The target is Superinfection exclusion protein.

Target sequence: MKLRVWHIPQVPMKPFIVEVGSVEEGVRMMDALADYDAFQYDNNIKPDYCNANGLQMFDESLTDQDLEDMELDDRWIDWYSECQCYDDPREYLESLKEETTAA

Starting antibody Fv, with heavy (HC) and light (LC) chains each numbered sequentially: VH: QVQLVQSGAEVKKPGSSVKVSCKASGYGFRRSVIHWVRQAPGQGLEWMGEILIMNDRTDYNQRFKGRVTITADESTSTAYMELSSLRSEDTAVYYCARWNLLRGGRIGIWGQGTLVTVSS VL: DIVMTQTPLSLSVTPGQPASISCRSSQSVVNELGDNLLHWYLQKPGQSPQLLIYEASNRYSGVPDRFSGSGSGTDFTLKISRVEAEDVGVYYCMQDLDKPPTFGQGTKLEIK

In silico complex, binder last:
């Protein structure tokens, strides 16, 4: 499964993209990028920020028609878990912790 | 396909409020910025405000601050714009428009417009 | 607020002839990444606005290649290489670098 993070430090602008190797790595990356925006603002490096980010996964099965219908420029879609139970990476990671402590 | 369908035309008295709905269909509502733009008869386009769906962040044109409230309901994929203390100069067509956050600068999907007429 | 000034405000064009519309901003509309946050819309009679050109020079999906945009910084141009009857309407430029996003006054295109 190919994963990437998108991060926009100041809406509107083109996203900064980072490929990641796991959902956990993706969450750490998203948090670090957001924290860095806050750090820059707090230390008067930039006057304001308005960020957004998310985790994506690559879906090679999408056709060109699918891309048009979904308003996508490429085959990267919003991440969801394999069971399709979770669409929030943080909730997914928490569910894995609960499984290990319940065992 | 991404589409925006707005609520129907309204006739209002001065001093009242109007709430226009904008229902989105298709992929990607959560990654949307929904803009509200109005056009008085025979006039140009005027931006009123926006909502970034994924974090509920709103921004308003100061000309309307205090009178405009923009909200959204992710469960129904619907955004709303409420304009209070209506005056005759608020007579206009009100549009919602969708910007896909990841497609930078592409407000390419517009609702059909909602005529709001304010008269006594 | 960034003021967007369009010229001309009205133009009348023989079918098949070119048209050119200018948009000037009161300050730069270039973001920190070097993107020109300037967009062109067409509002046909009785319709919602439709996007033609985004970020100064990129055609939106489904827009004919007779439409082109150019310029940077504060000076932008929309060109139609061969005007057709379906191109009638009001053309707006819009910036979304700073809030509030602002539109030009519009340029009404007519066929003569």
């Amino acid at each position: 499964m190919k994963l990437r993070v998108w991060h926009i430090p100041q809406v509107p602008m083109k996203p900064f993209i980072v490929e990641v190797g796991s959902v956990e790595e993706g969450v750490r990356m998203m948090d670090a990028l957001a924290d860095y925006d806050a750090f820059q603002y707090d230390n008067n490096i930039k006057p304001d920020y308005c960020n957004a980010n998310g985790l994506q996964m690559f879906d090679e099965s999408l056709t060109d028609q699918d891309l048009e219908d979904m308003e996508l420029d490429d085959r990267w879609i919003d991440w969801y878990s394999e069971c399709q139970c979770y669409d929030d990476p943080r909730e997914y990671l928490e569910s894995l912790k609960e499984e290990t402590t319940a065992a | 396909q991404v589409q925006l369908v707005q609520s129907g035309a309204e006739v209002k008295k001065p001093g009242s409020s109007v709430k226009v709905s904008c229902k989105a269909s298709g992929y990607g509502f959560r990654r949307s910025v929904i803009h509200w733009v109005r056009q008085a008869p025979g006039q140009g386009l005027e931006w009123m405000g926006e909502i970034l769906i994924m974090n509920d962040r709103t921004d308003y044109n100061q000309r309307f601050k205090g009178r405009v409230t923009i909200t959204a309901d992710e469960s129904t994929s619907t955004a709303y714009m409420e304009l209070s203390s209506l005056r005759s100069e608020d007579t206009a067509v009100y549009y919602c428009a969708r910007w896909n956050l990841l497609r930078g600068g592409r407000i390419g999907i517009w609702g059909q417009g909602t005529l709001v007429t304010v008269s006594s | 607020d960034i003021v967007m000034t369009q010229t001309p405000l009205s133009l009348s064009v023989t079918p098949g002839q070119p048209a050119s519309i200018s948009c000037r901003s009161s300050q730069s509309v270039v973001n920190e990444l070097g993107d020109n946050l300037l967009h062109w819309y067409l509002q046909k009679p009785g319709q919602s606005p439709q996007l033609l050109i985004y970020e100064a020079s990129n055609r939106y999906s489904g827009v004919p290649d007779r439409f082109s945009g150019s310029g940077s910084g504060t000076d932008f141009t929309l060109k139609i290489s061969r005007v057709e009857a379906e191109d009638v309407g009001v053309y707006y430029c819009m910036q979304d670098l700073d809030k509030p996003p602002t539109f030009g006054q519009g340029t009404k295109l007519e066929i003569k």

All structures and binding outcomes here are computed, not measured.

## Step 1

The replacements are Y to I at HC position 27 and L to F at HC position 101. The tyrosine lies against target M70 and L72 and hydrogen-bonds to D78; the leucine contacts target W6, I8 and V11. The pair pushes predicted binding sharply downward, so the starting design remains the incumbent. HC I27 has no stable contact and HC F101 loses target V11; either loss could contribute.

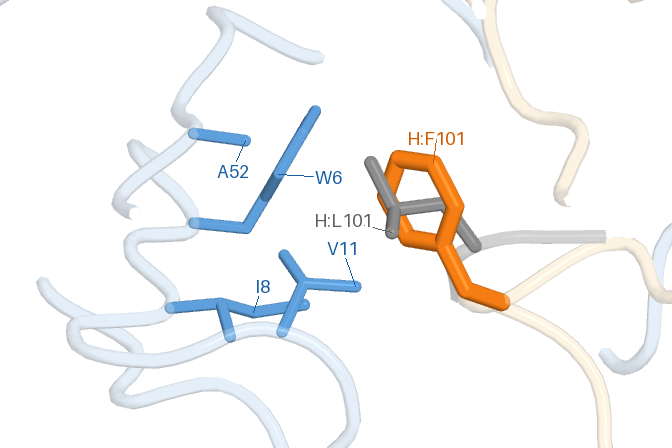
L to F at HC position 101 (old side chain gray, new orange), with target W6, I8 and V11 (blue). Each close-up shows one of several predicted models, with close polar atoms joined by dashes; the text counts only contacts that most of the models share.

## Step 2

This step changes Y to H at HC position 27, R to K at HC position 31 and D to S at LC position 35. The tyrosine contacts target M70, L72 and D78, while the arginine and aspartate form salt bridges with target D78 and K14, respectively. The variant is predicted to be far less able to bind. HC K31 keeps its bridge, but HC H27 and LC S35 disengage, making them the likelier causes.

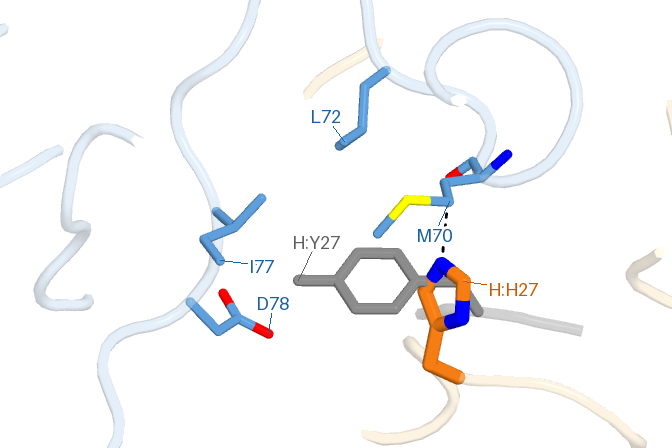
Y to H at HC position 27, with target M70, L72, I77 and D78.

## Step 3

G to P at HC position 104 accompanies P to L at LC position 101. Neither original residue consistently touches the target. With both replacements, the antibody is expected to bind better, and it becomes the incumbent. HC P104 rests against target K14 and may stiffen its loop. LC L101 makes no lasting contact, though an indirect contribution is possible.

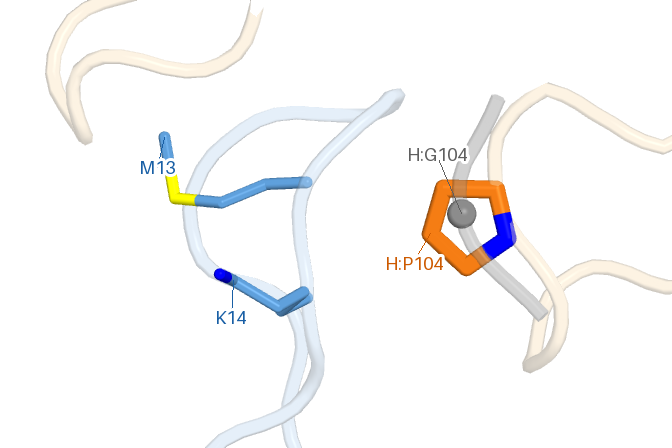
G to P at HC position 104, with target M13 and K14.

## Step 4

The replacements are R to Y at HC position 31 and L to Y at both HC position 101 and LC position 33. The arginine contacts target W6 and pairs with D78, the HC leucine meets target W6, I8 and V11, and the LC leucine meets target M13. Together they drive modelled binding far downward. HC Y31 trades the salt bridge for a hydrogen bond, HC Y101 and L102 lose target W6, and LC Y33 only grazes target M13. The rings may be too bulky here.

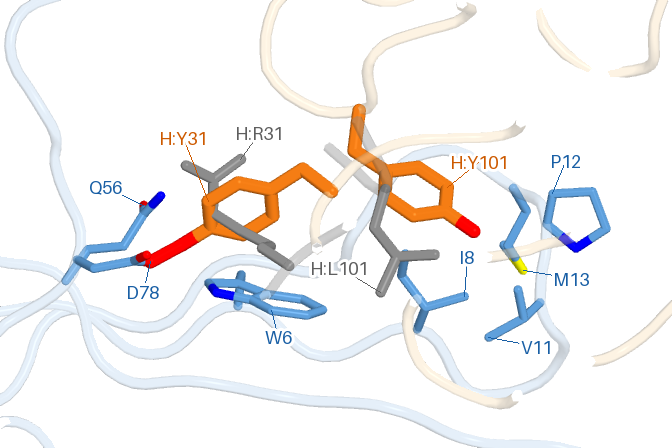
R to Y at HC position 31 and L to Y at HC position 101, with target W6, I8, V11 and D78.

## Step 5

The LC receives N to Y at position 31, Y to R at position 60 and S to G at position 61. Beforehand, the asparagine and tyrosine brush target P12 and E71, respectively, and the serine hydrogen-bonds to target E68. This variant is computed to be less able to bind. LC Y31 gains packing against target M13, which apparently cannot offset the contacts lost at LC positions 60 and 61.

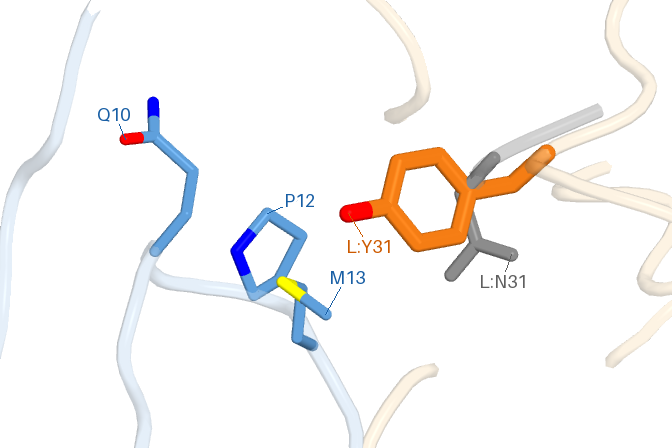
N to Y at LC position 31, with target Q10, P12 and M13.

## Step 6

R to F at HC position 98 joins N to R at LC position 31. HC R98 forms a salt bridge with target E71, and LC N31 skims target P12. If both are made, the antibody is predicted to bind about equally well, and the incumbent stays. HC F98 and LC R31 make only marginal contact, but HC R103 and LC Y60 form new polar bonds to target E71, possibly compensating.

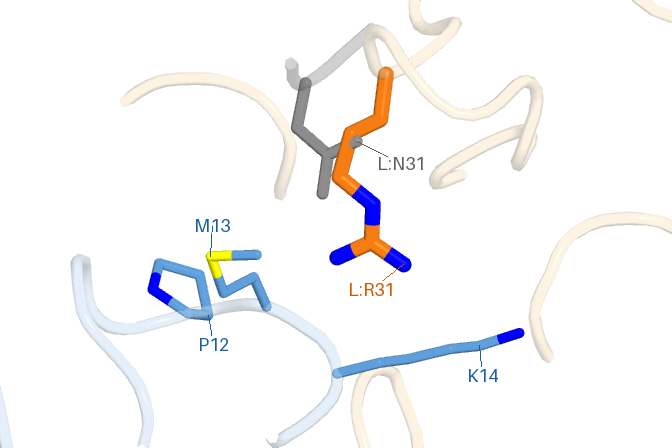
N to R at LC position 31, with target P12, M13 and K14.

## Step 7

The replacements are R to K at HC position 57, which lies against target C50, and E to I at LC position 32, which scarcely reaches target M13. They move predicted binding essentially nowhere and are not retained. Both contacts persist, suggesting some tolerance at these positions.

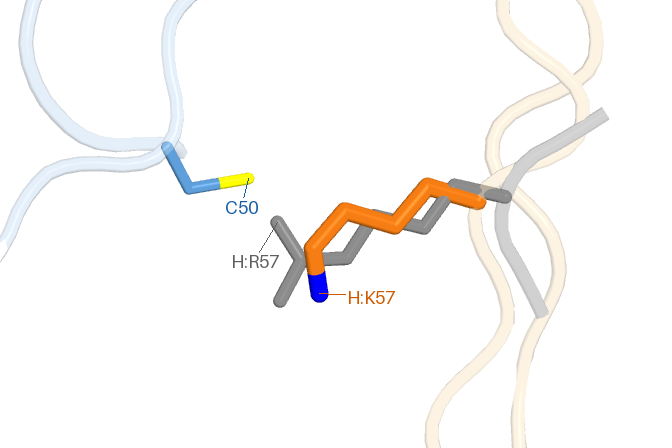
R to K at HC position 57, with target C50.

## Step 8

This step changes W to E at HC position 99 and L to Q at LC position 33. The tryptophan covers target V11 and P12, and the leucine contacts target M13. The variant is modelled as better able to bind and becomes the incumbent. HC E99 has no stable contact, but HC L52 takes over at target V11. LC Q33 keeps target M13 and adds a hydrogen bond to the K14 backbone, a plausible source of the gain.

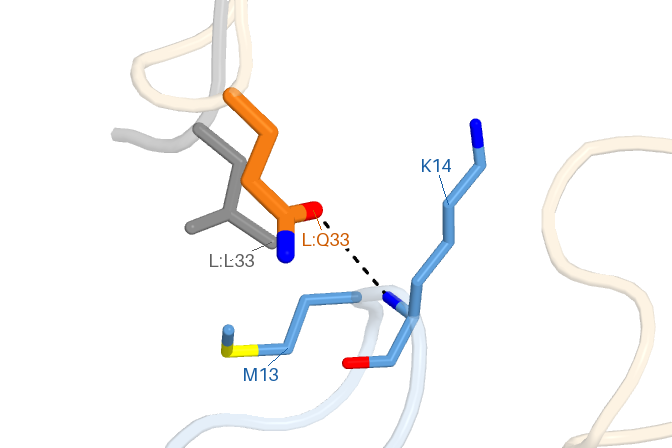
L to Q at LC position 33, with target M13 and K14.

## Step 9

R to Q at HC position 103 accompanies N to K at LC position 58. The arginine hydrogen-bonds to the target E71 backbone and forms a salt bridge with D73; the asparagine has no regular partner. With these replacements, binding is expected to be better, and both carry forward. HC Q103 keeps only the backbone bond, LC K58 sits near the like-charged target K14, and HC R98 loses its bridge to target E71. The contacts do not explain the improvement.

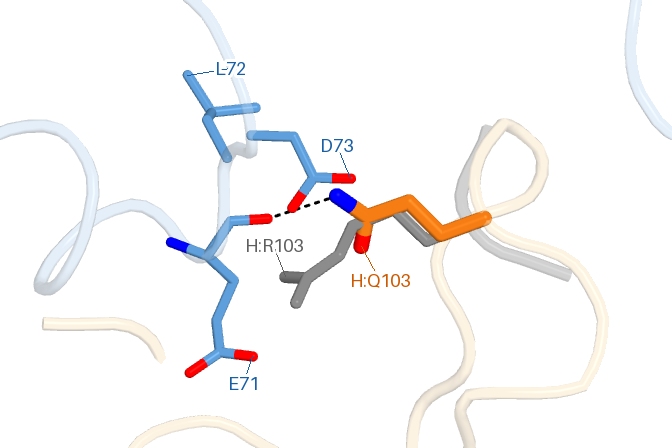
R to Q at HC position 103, with target E71, L72 and D73.

## Step 10

The replacements are N to L at HC position 55, V to L at LC position 29 and E to S at LC position 32. Only the asparagine reaches the target, lightly, at N51. The set pushes predicted binding upward and joins the incumbent. HC L55 brushes target C50, N51 and A52. The new LC residues make no stable contact, but nearby LC Q33 now packs against target K14, perhaps reflecting a better-seated loop.

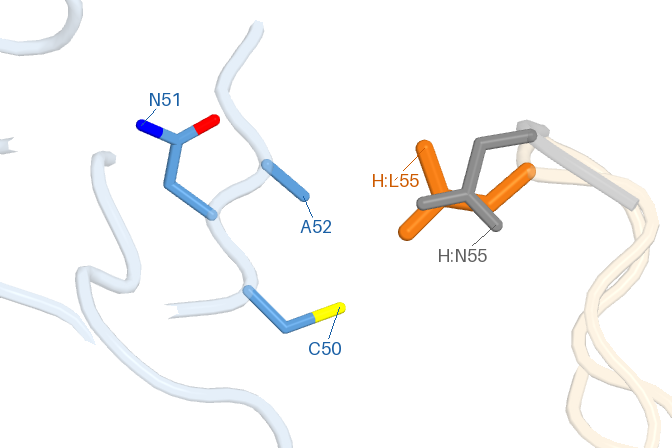
N to L at HC position 55, with target C50, N51 and A52.

## Step 11

This step changes I to Y at HC position 109, Q to S at LC position 33 and Y to N at LC position 60. HC I109 and LC Y60 contact target E71, while LC Q33 holds target M13 and K14. The variant is predicted to be much less able to bind. HC Y109 adds a hydrogen bond to the target E68 backbone, but both LC residues let go, probably because they are too short.

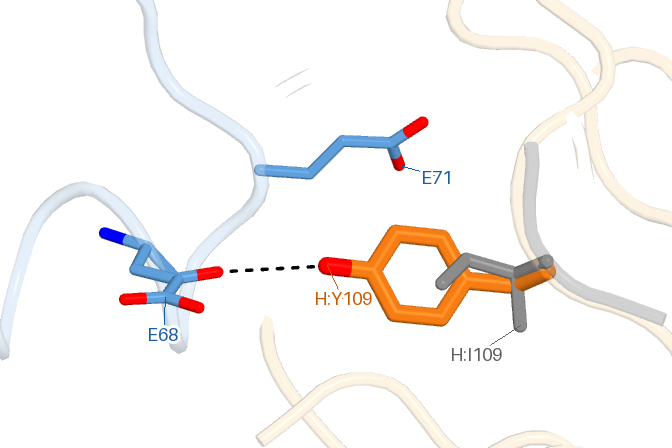
I to Y at HC position 109, with target E68 and E71.

## Step 12

R to Y at HC position 31 is paired with E to Y at LC position 55. The original residues form salt bridges with target D78 and K14, respectively. If both are replaced, the antibody is expected to bind worse. HC Y31 hydrogen-bonds to target D78 and LC Y55 leans on target K14, but neutral contacts seem to be poor substitutes for charge pairing.

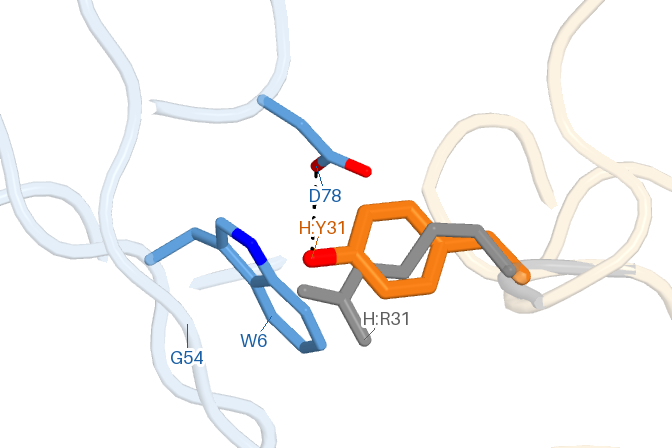
R to Y at HC position 31, with target W6, G54 and D78.

## Step 13

The HC receives F to Y at position 29, which has no stable contact, and L to I at position 52, which touches target V11. Computed binding goes essentially nowhere, and the incumbent stands. HC Y29 remains unengaged and HC I52 keeps target V11, consistent with conservative chemistry, although HC L101 and L102 lose some packing.

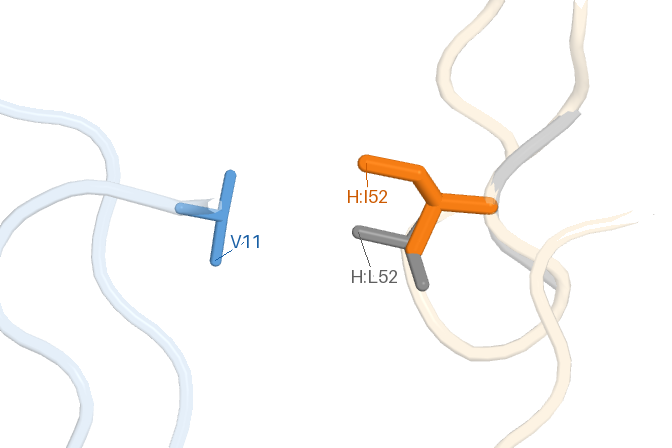
L to I at HC position 52, with target V11.

## Step 14

The replacements are L to G at HC position 102 and Y to K at LC position 60. The leucine sits against target W6 and P15, and the tyrosine hydrogen-bonds to target E71. The variant is modelled as less able to bind. LC K60 forms a salt bridge with target E71, but HC G102 makes only glancing contacts, so lost hydrophobic packing is the likelier cause.

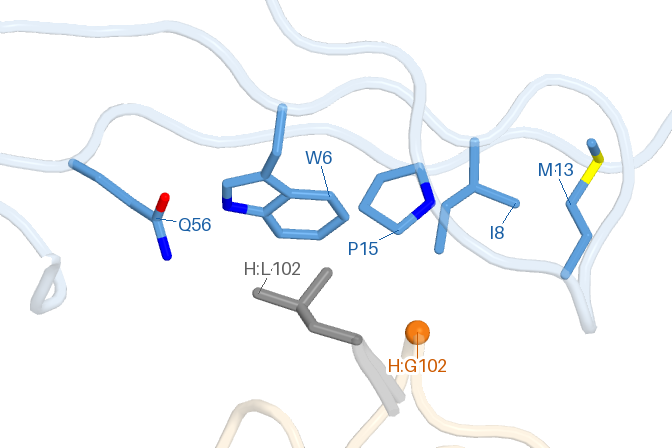
L to G at HC position 102, with target W6, I8, M13 and P15.

## Step 15

L to I at HC position 52 accompanies Q to E at LC position 33. The leucine contacts target V11, and the glutamine target M13 and K14. With both made, the antibody is predicted to bind about equally well, and neither is kept. HC I52 and LC E33 retain target V11 and M13, respectively. The hydrogen bond to the target K14 backbone disappears, suggesting that it is dispensable and may not explain step 8.

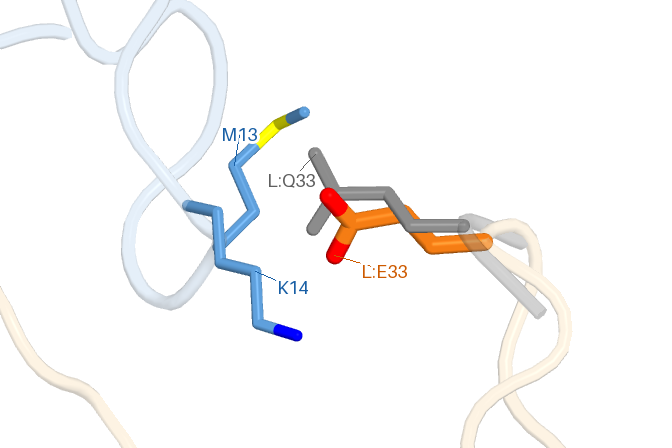
Q to E at LC position 33, with target M13 and K14.

## Resulting design

The best design is the incumbent from step 10, which also carries the replacements of steps 3, 8 and 9. It is predicted to bind far better than the start, with a confidently modelled interface.

Final sequence: VH: QVQLVQSGAEVKKPGSSVKVSCKASGYGFRRSVIHWVRQAPGQGLEWMGEILIMLDRTDYNQRFKGRVTITADESTSTAYMELSSLRSEDTAVYYCARENLLQPGRIGIWGQGTLVTVSS VL: DIVMTQTPLSLSVTPGQPASISCRSSQSLVNSQGDNLLHWYLQKPGQSPQLLIYEASKRYSGVPDRFSGSGSGTDFTLKISRVEAEDVGVYYCMQDLDKPLTFGQGTKLEIK

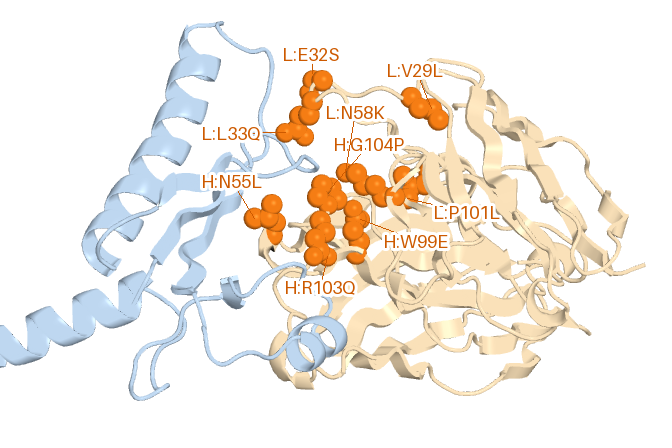
The final complex, with the target pale blue, the antibody pale orange and side chains that differ from the start as orange spheres.

## What the predictions favor

Because every step combines replacements, preferences at single positions are inferred. The predictions favor leucines at HC positions 101 and 102 against the hydrophobic target residues W6, I8, V11 and P15, supported by an aliphatic residue at HC position 52. Tyrosine suits HC position 27, where it packs against target M70, L72 and I77 and hydrogen-bonds to the D78 backbone.

Around this packing, they favor a positive charge at HC position 31 for target D78, acidic residues at LC positions 35 and 55 for target K14, and LC Y60 for target E71. HC P104 and glutamine or glutamate at LC position 33 fit the target's M13 and K14 loop.

The predictions argue against aromatic rings at HC position 101, glycine at HC position 102, smaller side chains at HC position 27 or LC position 33, and neutral substitutes for the salt bridges to target D78 and K14.